# Fitting a nanobody to a Burkholderiales protein

The surface this nanobody covers takes in a glycine- and alanine-rich loop, neighbouring strands and the side of a helix. It belongs to a carboxypeptidase regulatory-like domain-containing protein from Burkholderiales. All the structures and binding effects described here come from computation, not measurement.

Target sequence: MAPNRRGIRGLAGAMLAAGLLLGSAAQAQSESALPTVQKSGAVEYLSGGIGLDESTAIKSASRHWPLSLVFSVQAAGKAEFASDVKLEIRDAKGAVVLETTASGPFLLAKLAPGSYSLRASLAGKTLDRKVQVKAGSSARVELVWPAGTNQGQS

Starting nanobody: QVQLQESGGGLVQAGGSLRLSCAASGHTSSIDTVGWFRQAPGKEREFVGAILVFFNITSYADSVKDRFTISRDNAKNTVYLEMNNLKPEDTAVYYCAAVNEIIYELLIQGLYDYWGQGTQVTVSS

Backbone model:
Amino acid sequence: MAPNRRGIRGLAGAMLAAGLLLGSAAQAQSESALPTVQKSGAVEYLSGGIGLDESTAIKSASRHWPLSLVFSVQAAGKAEFASDVKLEIRDAKGAVVLETTASGPFLLAKLAPGSYSLRASLAGKTLDRKVQVKAGSSARVELVWPAGTNQGQS
Amino acid sequence: QVQLQESGGGLVQAGGSLRLSCAASGHTSSIDTVGWFRQAPGKEREFVGAILVFFNITSYADSVKDRFTISRDNAKNTVYLEMNNLKPEDTAVYYCAAVNEIIYELLIQGLYDYWGQGTQVTVSS
Repeated sequence: MAPNRRGIRGLAGAMLAAGLLLGSAAQAQSESALPTVQKSGAVEYLSGGIGLDESTAIKSASRHWPLSLVFSVQAAGKAEFASDVKLEIRDAKGAVVLETTASGPFLLAKLAPGSYSLRASLAGKTLDRKVQVKAGSSARVELVWPAGTNQGQS
Repeated sequence: QVQLQESGGGLVQAGGSLRLSCAASGHTSSIDTVGWFRQAPGKEREFVGAILVFFNITSYADSVKDRFTISRDNAKNTVYLEMNNLKPEDTAVYYCAAVNEIIYELLIQGLYDYWGQGTQVTVSS
């Protein structure tokens, strides 16, 4: 399968599945969709964005989520996104409020306002970041691993 | 329906710095990727660096890595190329380019739909 050079411009919207009214949920699922919201304790989050439909939906939704994370690896001439990032978020008291493995390169989280510590691991390499979540706004954090973080794994 | 205007070029001595601007107008809310390319006299146009605007993910050619930085000001629909420690071999016409898609092979010029007219950067020794 060819990598996504520009091929995200697929004709995915050309298929109309009219007919099954009991399939209304399936018909609604044929449109661009946000990944399923999950819970870690009381914290709602979602992760995804491997394909254009998901990444576009996450882009649109992110303005309404208190925290938006992007995971990538440095690569000359390429946008190299990272998935399967192990993520831990702690509040100001040091309590873990979210712990998950991100299923795609993007993660949105509904955190209460406050100060948080992010720890993200990719292929054994850990990045730490602090973030302030403020009421009525969306914090964005880009987590970028050095080139070659996933290389040499054959 | 998207127009790009480069500015900020000029003459600079080696070791100096310049900041180029790529201002977008028209239907700019759908621009997902902005790239910088350059063409020196007698050479093919080559990739310099690019940004996925919404996600603020950047990538650079190896020849400019650690000297050039791409950033954005979404309020002004403007992407910048900050060039530090300039060398005579950086002398070229610099072009910005854009596309209304997230693309992953950022160095491929044919994936960019909109192109600016270019701005000259001359680095003297």

Residues are numbered sequentially along each chain, without an antibody numbering scheme. Every substitution is in the binder, and each step is compared with the best design so far.

## Step 1: F54R and L106I

Q: How does predicted binding shift, if at all, with F54R and L106I?

A: It shifts sharply downward. F54, in CDR2, rests against target K59 and R140 and hydrogen-bonds to R140 through a backbone contact. L106, in CDR3, lies along target G77, K78 and A79. The variant has no reliable pose. Arginine may be repelled by its positive neighbours, or branched isoleucine may fit the loop poorly. Neither substitution is kept.

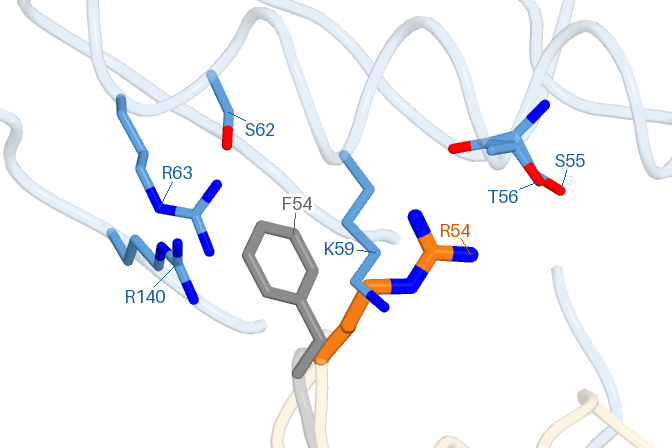
F54R laid onto the earlier pose near target K59 and R140, with the old side chain gray, the new one orange and target residues blue. Each close-up shows one of several predicted models, with close polar atoms joined by dashes; the text goes by what most predictions agree on, which may be fewer bonds.

## Step 2: I103A and L111E

Q: True or false: with I103A and L111E, the binder is predicted to bind less well.

A: True, so both are dropped. In CDR3, I103 leans on target R6 and L111 on target R5. Afterwards, A103 only grazes target A79, and E111 finds no lasting partner despite its opposite charge. Lost packing against the arginines is a plausible cause.

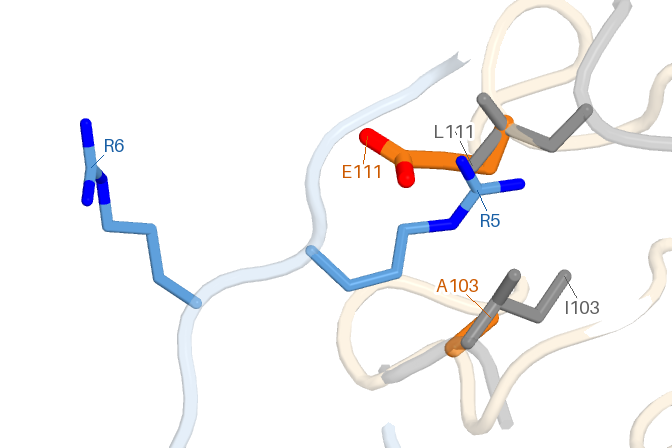
I103A and L111E with target R5 and R6.

## Step 3: I108L

Q: Would I108L strengthen the binder's modelled grip?

A: No, it stays roughly where it was. I108, in CDR3, only brushes target R5, and leucine makes no consistent contact. So marginal a position probably has little to lose. I108 stays.

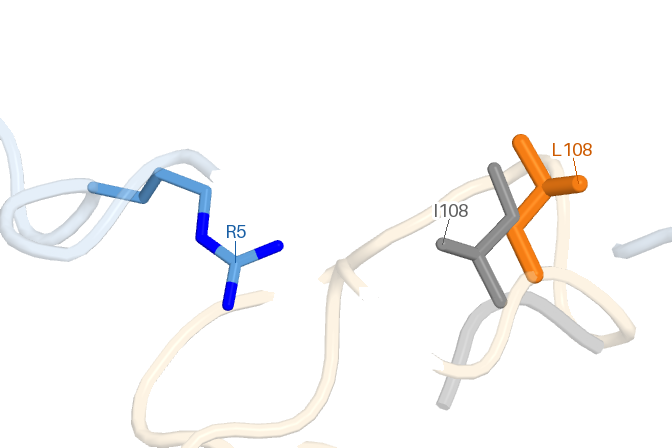
I108L beside target R5.

## Step 4: F54I and Y104F

Q: Which way, if any, do F54I and Y104F move predicted binding?

A: Far downward, and both are discarded. Y104, in CDR3, sits against target I8 and F81, its backbone hydrogen-bonded to that of target A79. Phenylalanine removes its hydroxyl, while F54I removes the ring lying against target K59 and R140. No dependable pose emerges to show which loss matters.

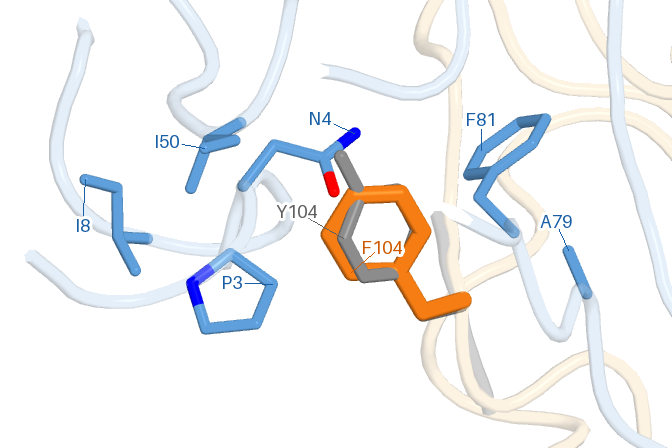
Y104F near target I8, A79 and F81.

## Step 5: I57V and I102E

Q: True or false: I57V with I102E leaves predicted binding weaker.

A: False; it is expected to bind better. In CDR3, I102 hardly reaches target S55, whereas E102 forms a salt bridge with K59 on the target's helix. In CDR2, the smaller V57 gives up target V70 but keeps target F81, which binder F55 now touches too. The charge pair is an appealing explanation, though the substitutions are not tested apart. Both carry forward.

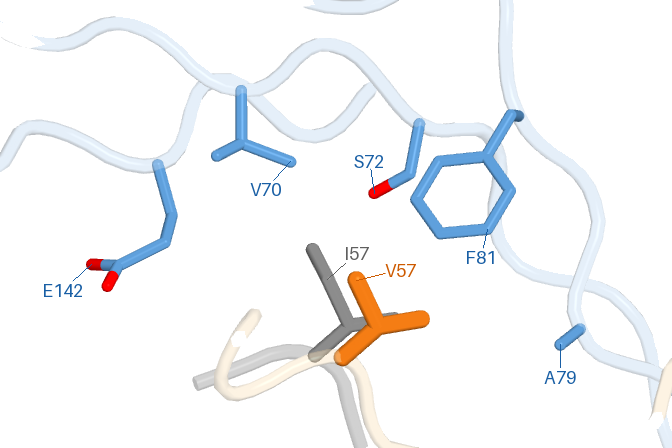
I57V near target V70 and F81.

## Step 6: S59D and Y104W

Q: Would S59D and Y104W tighten the predicted grip?

A: No, they weaken it greatly. Binder S59, in CDR2, hydrogen-bonds to the backbone of target A75, G77 and K78, and Y104 lies against target A79 and F81. The variant cannot be placed with confidence. Aspartate cannot donate a hydrogen bond as serine does, and tryptophan may be too bulky. Neither stays.

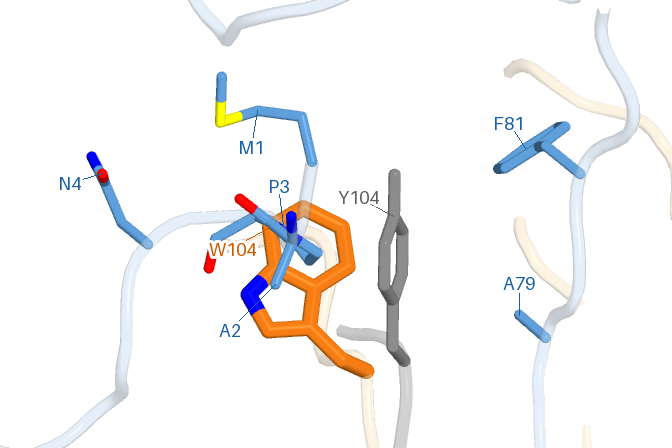
Y104W laid onto the earlier pose near target A79 and F81.

## Step 7: I103W

Q: What happens to computed binding with I103W?

A: It falls steeply, so isoleucine remains. In the best design so far, I103 makes only glancing contact with target A79, yet tryptophan leaves no convincing pose. The contacts do not explain this, though a large ring might crowd the target or disturb CDR3.

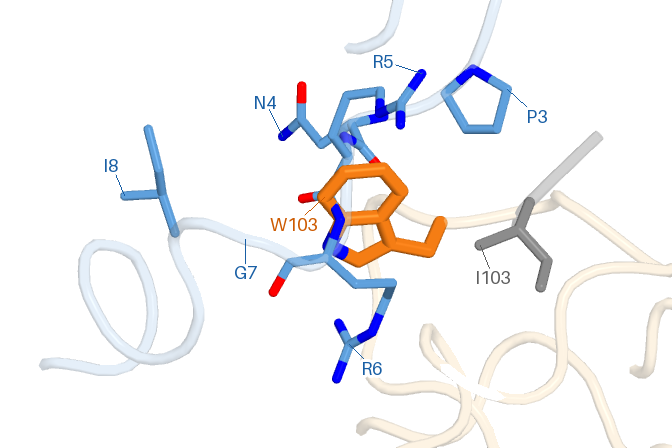
I103W laid onto the earlier pose near target residues P3 to I8.

## Step 8: F55L and L106I

Q: True or false: F55L with L106I lowers predicted binding.

A: True, by a wide margin, and both are set aside. F55, in CDR2, nestles among target K59, V70, F81 and F106, while binder L106 lies against target K78 and A79. The variant's position is uncertain. Leucine may underfill the patch around F55, but L106I also appears in step 1 and could contribute to both drops.

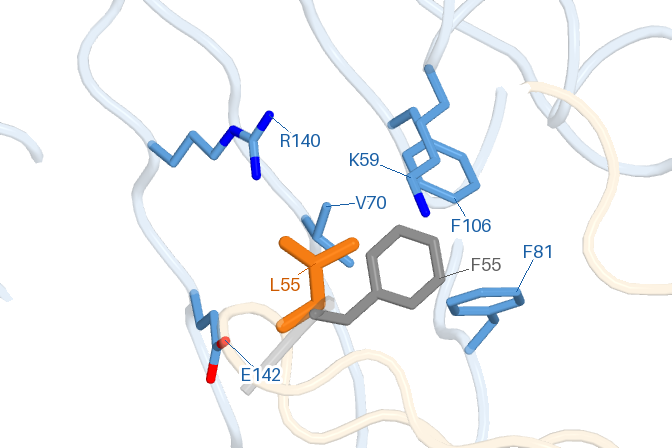
F55L among target K59, V70, F81 and F106.

## Step 9: F55W

Q: Would F55W strengthen the modelled hold on the target?

A: Yes, it strengthens it. Tryptophan keeps target K59, V70 and F106, and trades F81 for R140. Its broader ring probably suits a patch where hydrophobic side chains meet the long stems of lysine and arginine. This lone substitution earns the credit and joins the best design so far.

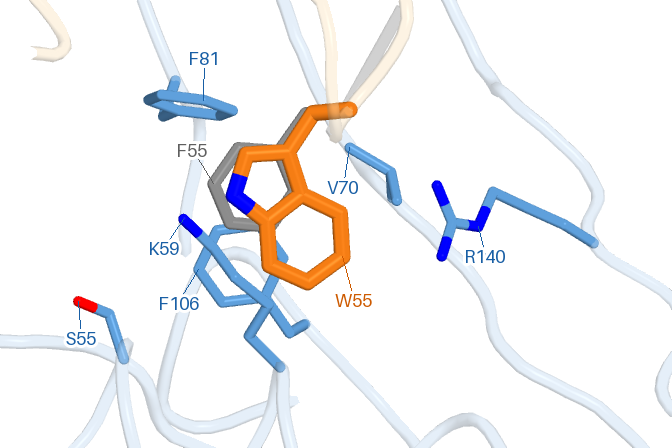
F55W among target K59, V70, F81, F106 and R140.

## Step 10: L107Y

Q: Does predicted binding shift with L107Y?

A: Not appreciably. Both residues at this CDR3 position touch target G77 and share a backbone hydrogen bond with it. Tyrosine also reaches target K78, and binder Y60 gains a backbone bond to G77, without evident benefit. The backbone may matter more than the side chain here. L107 stays.

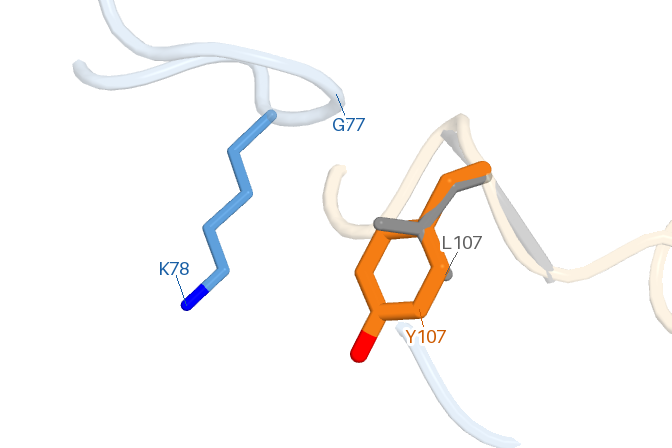
L107Y beside target G77 and K78, with the old binder laid onto the new pose.

## Step 11: V57F and L106D

Q: True or false: V57F and L106D reduce expected binding.

A: True, and severely, so neither is kept. V57 sits against target F81, and binder L106 against target K78 and A79. With no trustworthy pose for the variant, the cause is open. Phenylalanine may overfill a spot that accepts valine or isoleucine, and aspartate removes a hydrophobic surface from beside the loop.

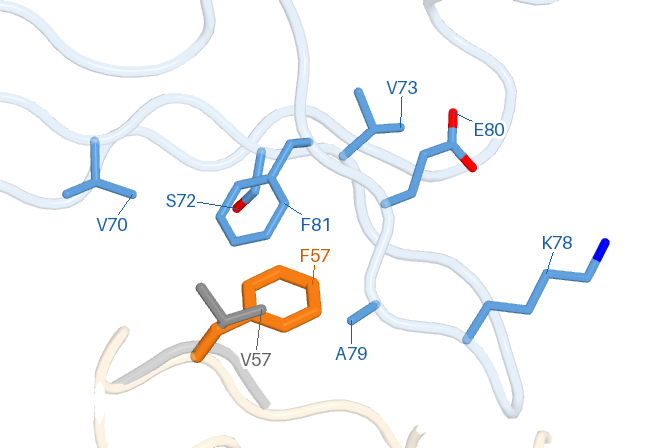
V57F laid onto the earlier pose near target V70, A79 and F81.

## Step 12: D32E

Q: Would D32E improve the predicted grip?

A: No, it is about the same. D32, in CDR1, pairs with target K59 in the starting design but has no stable contact in the best design so far. The longer glutamate restores that salt bridge, perhaps redundantly, since binder E102 already engages K59. D32 stays.

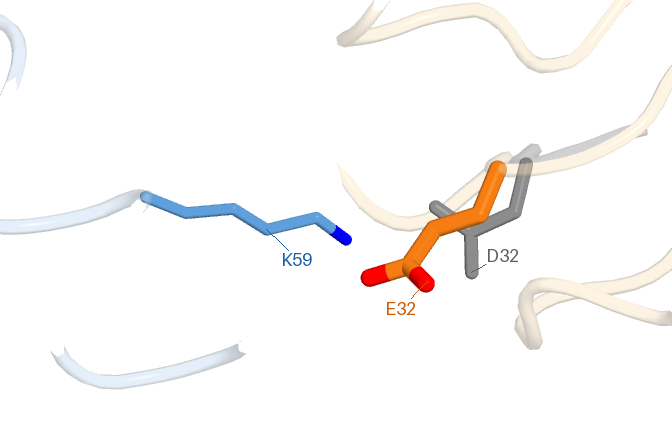
D32E beside target K59.

## Step 13: L52M

Q: How does modelled binding respond to L52M?

A: It shifts downward, so leucine is retained. Both side chains at this CDR2 position touch target A79 and F81, and binder L111 even gains contact with target R6. The contacts do not account for the loss, though flexible methionine may fit less snugly.

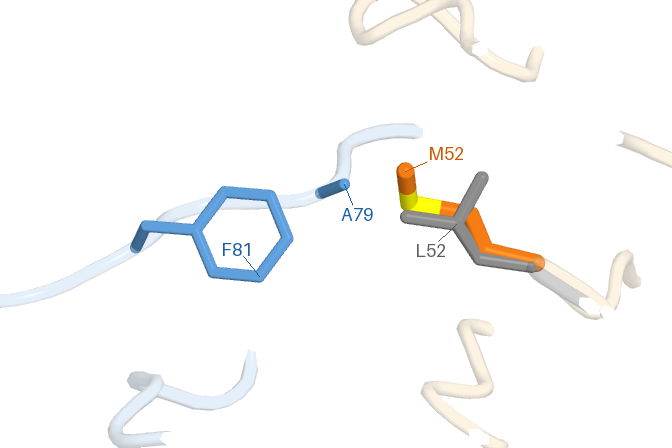
L52M against target A79 and F81, with the old binder laid onto the new pose.

## Step 14: W55F and E102P

Q: True or false: with W55F and E102P, predicted binding is poorer.

A: True, much poorer, and both are rejected. F55 keeps target V70 and F106 but loses K59 and R140. P102 gives up the salt bridge to K59 and rests on target L52 instead. Step 9 suggests that losing tryptophan explains part of the drop. The missing charge or proline's rigid backbone may add to it.

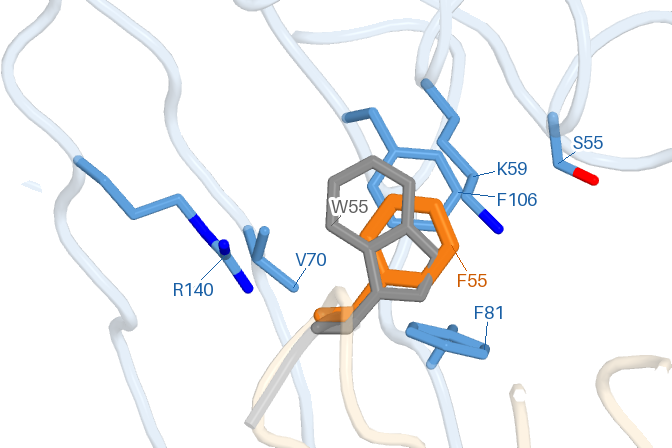
W55F among target K59, V70, F106 and R140.

## Step 15: F54M and S59N

Q: Would F54M and S59N strengthen the computed grip?

A: No, they weaken it drastically, and neither is adopted. Methionine replaces the ring against target K59 and R140, while asparagine enlarges the serine that bonds to target A75, G77 and K78. No credible pose results. Either change could upset a close fit.

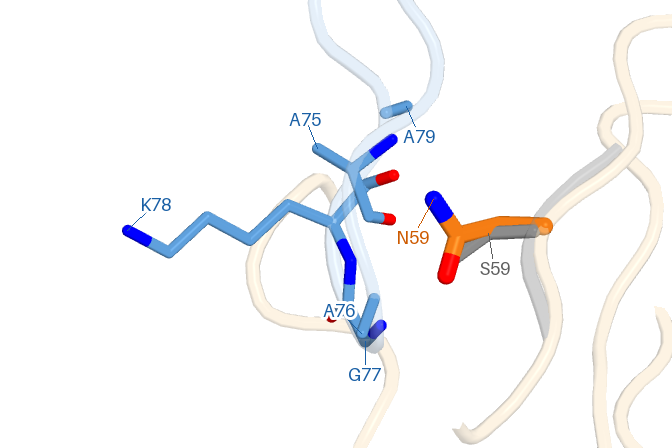
S59N laid onto the earlier pose beside target residues A75 to A79.

## What this target wants

The best design overall comes from step 9 and carries F55W, I57V and I102E. It is predicted to bind far better than the start, with moderate confidence in the modelled interface.

Final nanobody: QVQLQESGGGLVQAGGSLRLSCAASGHTSSIDTVGWFRQAPGKEREFVGAILVFWNVTSYADSVKDRFTISRDNAKNTVYLEMNNLKPEDTAVYYCAAVNEEIYELLIQGLYDYWGQGTQVTVSS

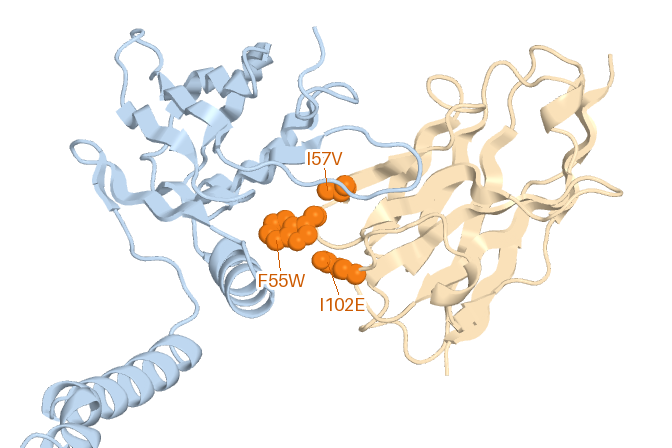
The final complex, with the target pale blue, the binder pale orange and side chains that differ from the start as orange spheres.

The predictions favor a broad aromatic at binder position 55, with tryptophan spanning target K59, V70, F106 and R140. They favor leucine over methionine at 52, against target A79 and F81. Valine at 57 and glutamate at 102 help as a pair, the acid meeting target K59.

The target's loop is held largely through its backbone, by binder S59 and the main chain of Y104, L106 and L107. Keeping F54, S59, Y104 and L106 looks prudent: every variant changing them is predicted to bind far worse, although each carries a second substitution.

The predictions also argue against tryptophan at 103 and against combining I103A with L111E. Extra contacts from binder positions 32 and 107 bring no clear predicted gain.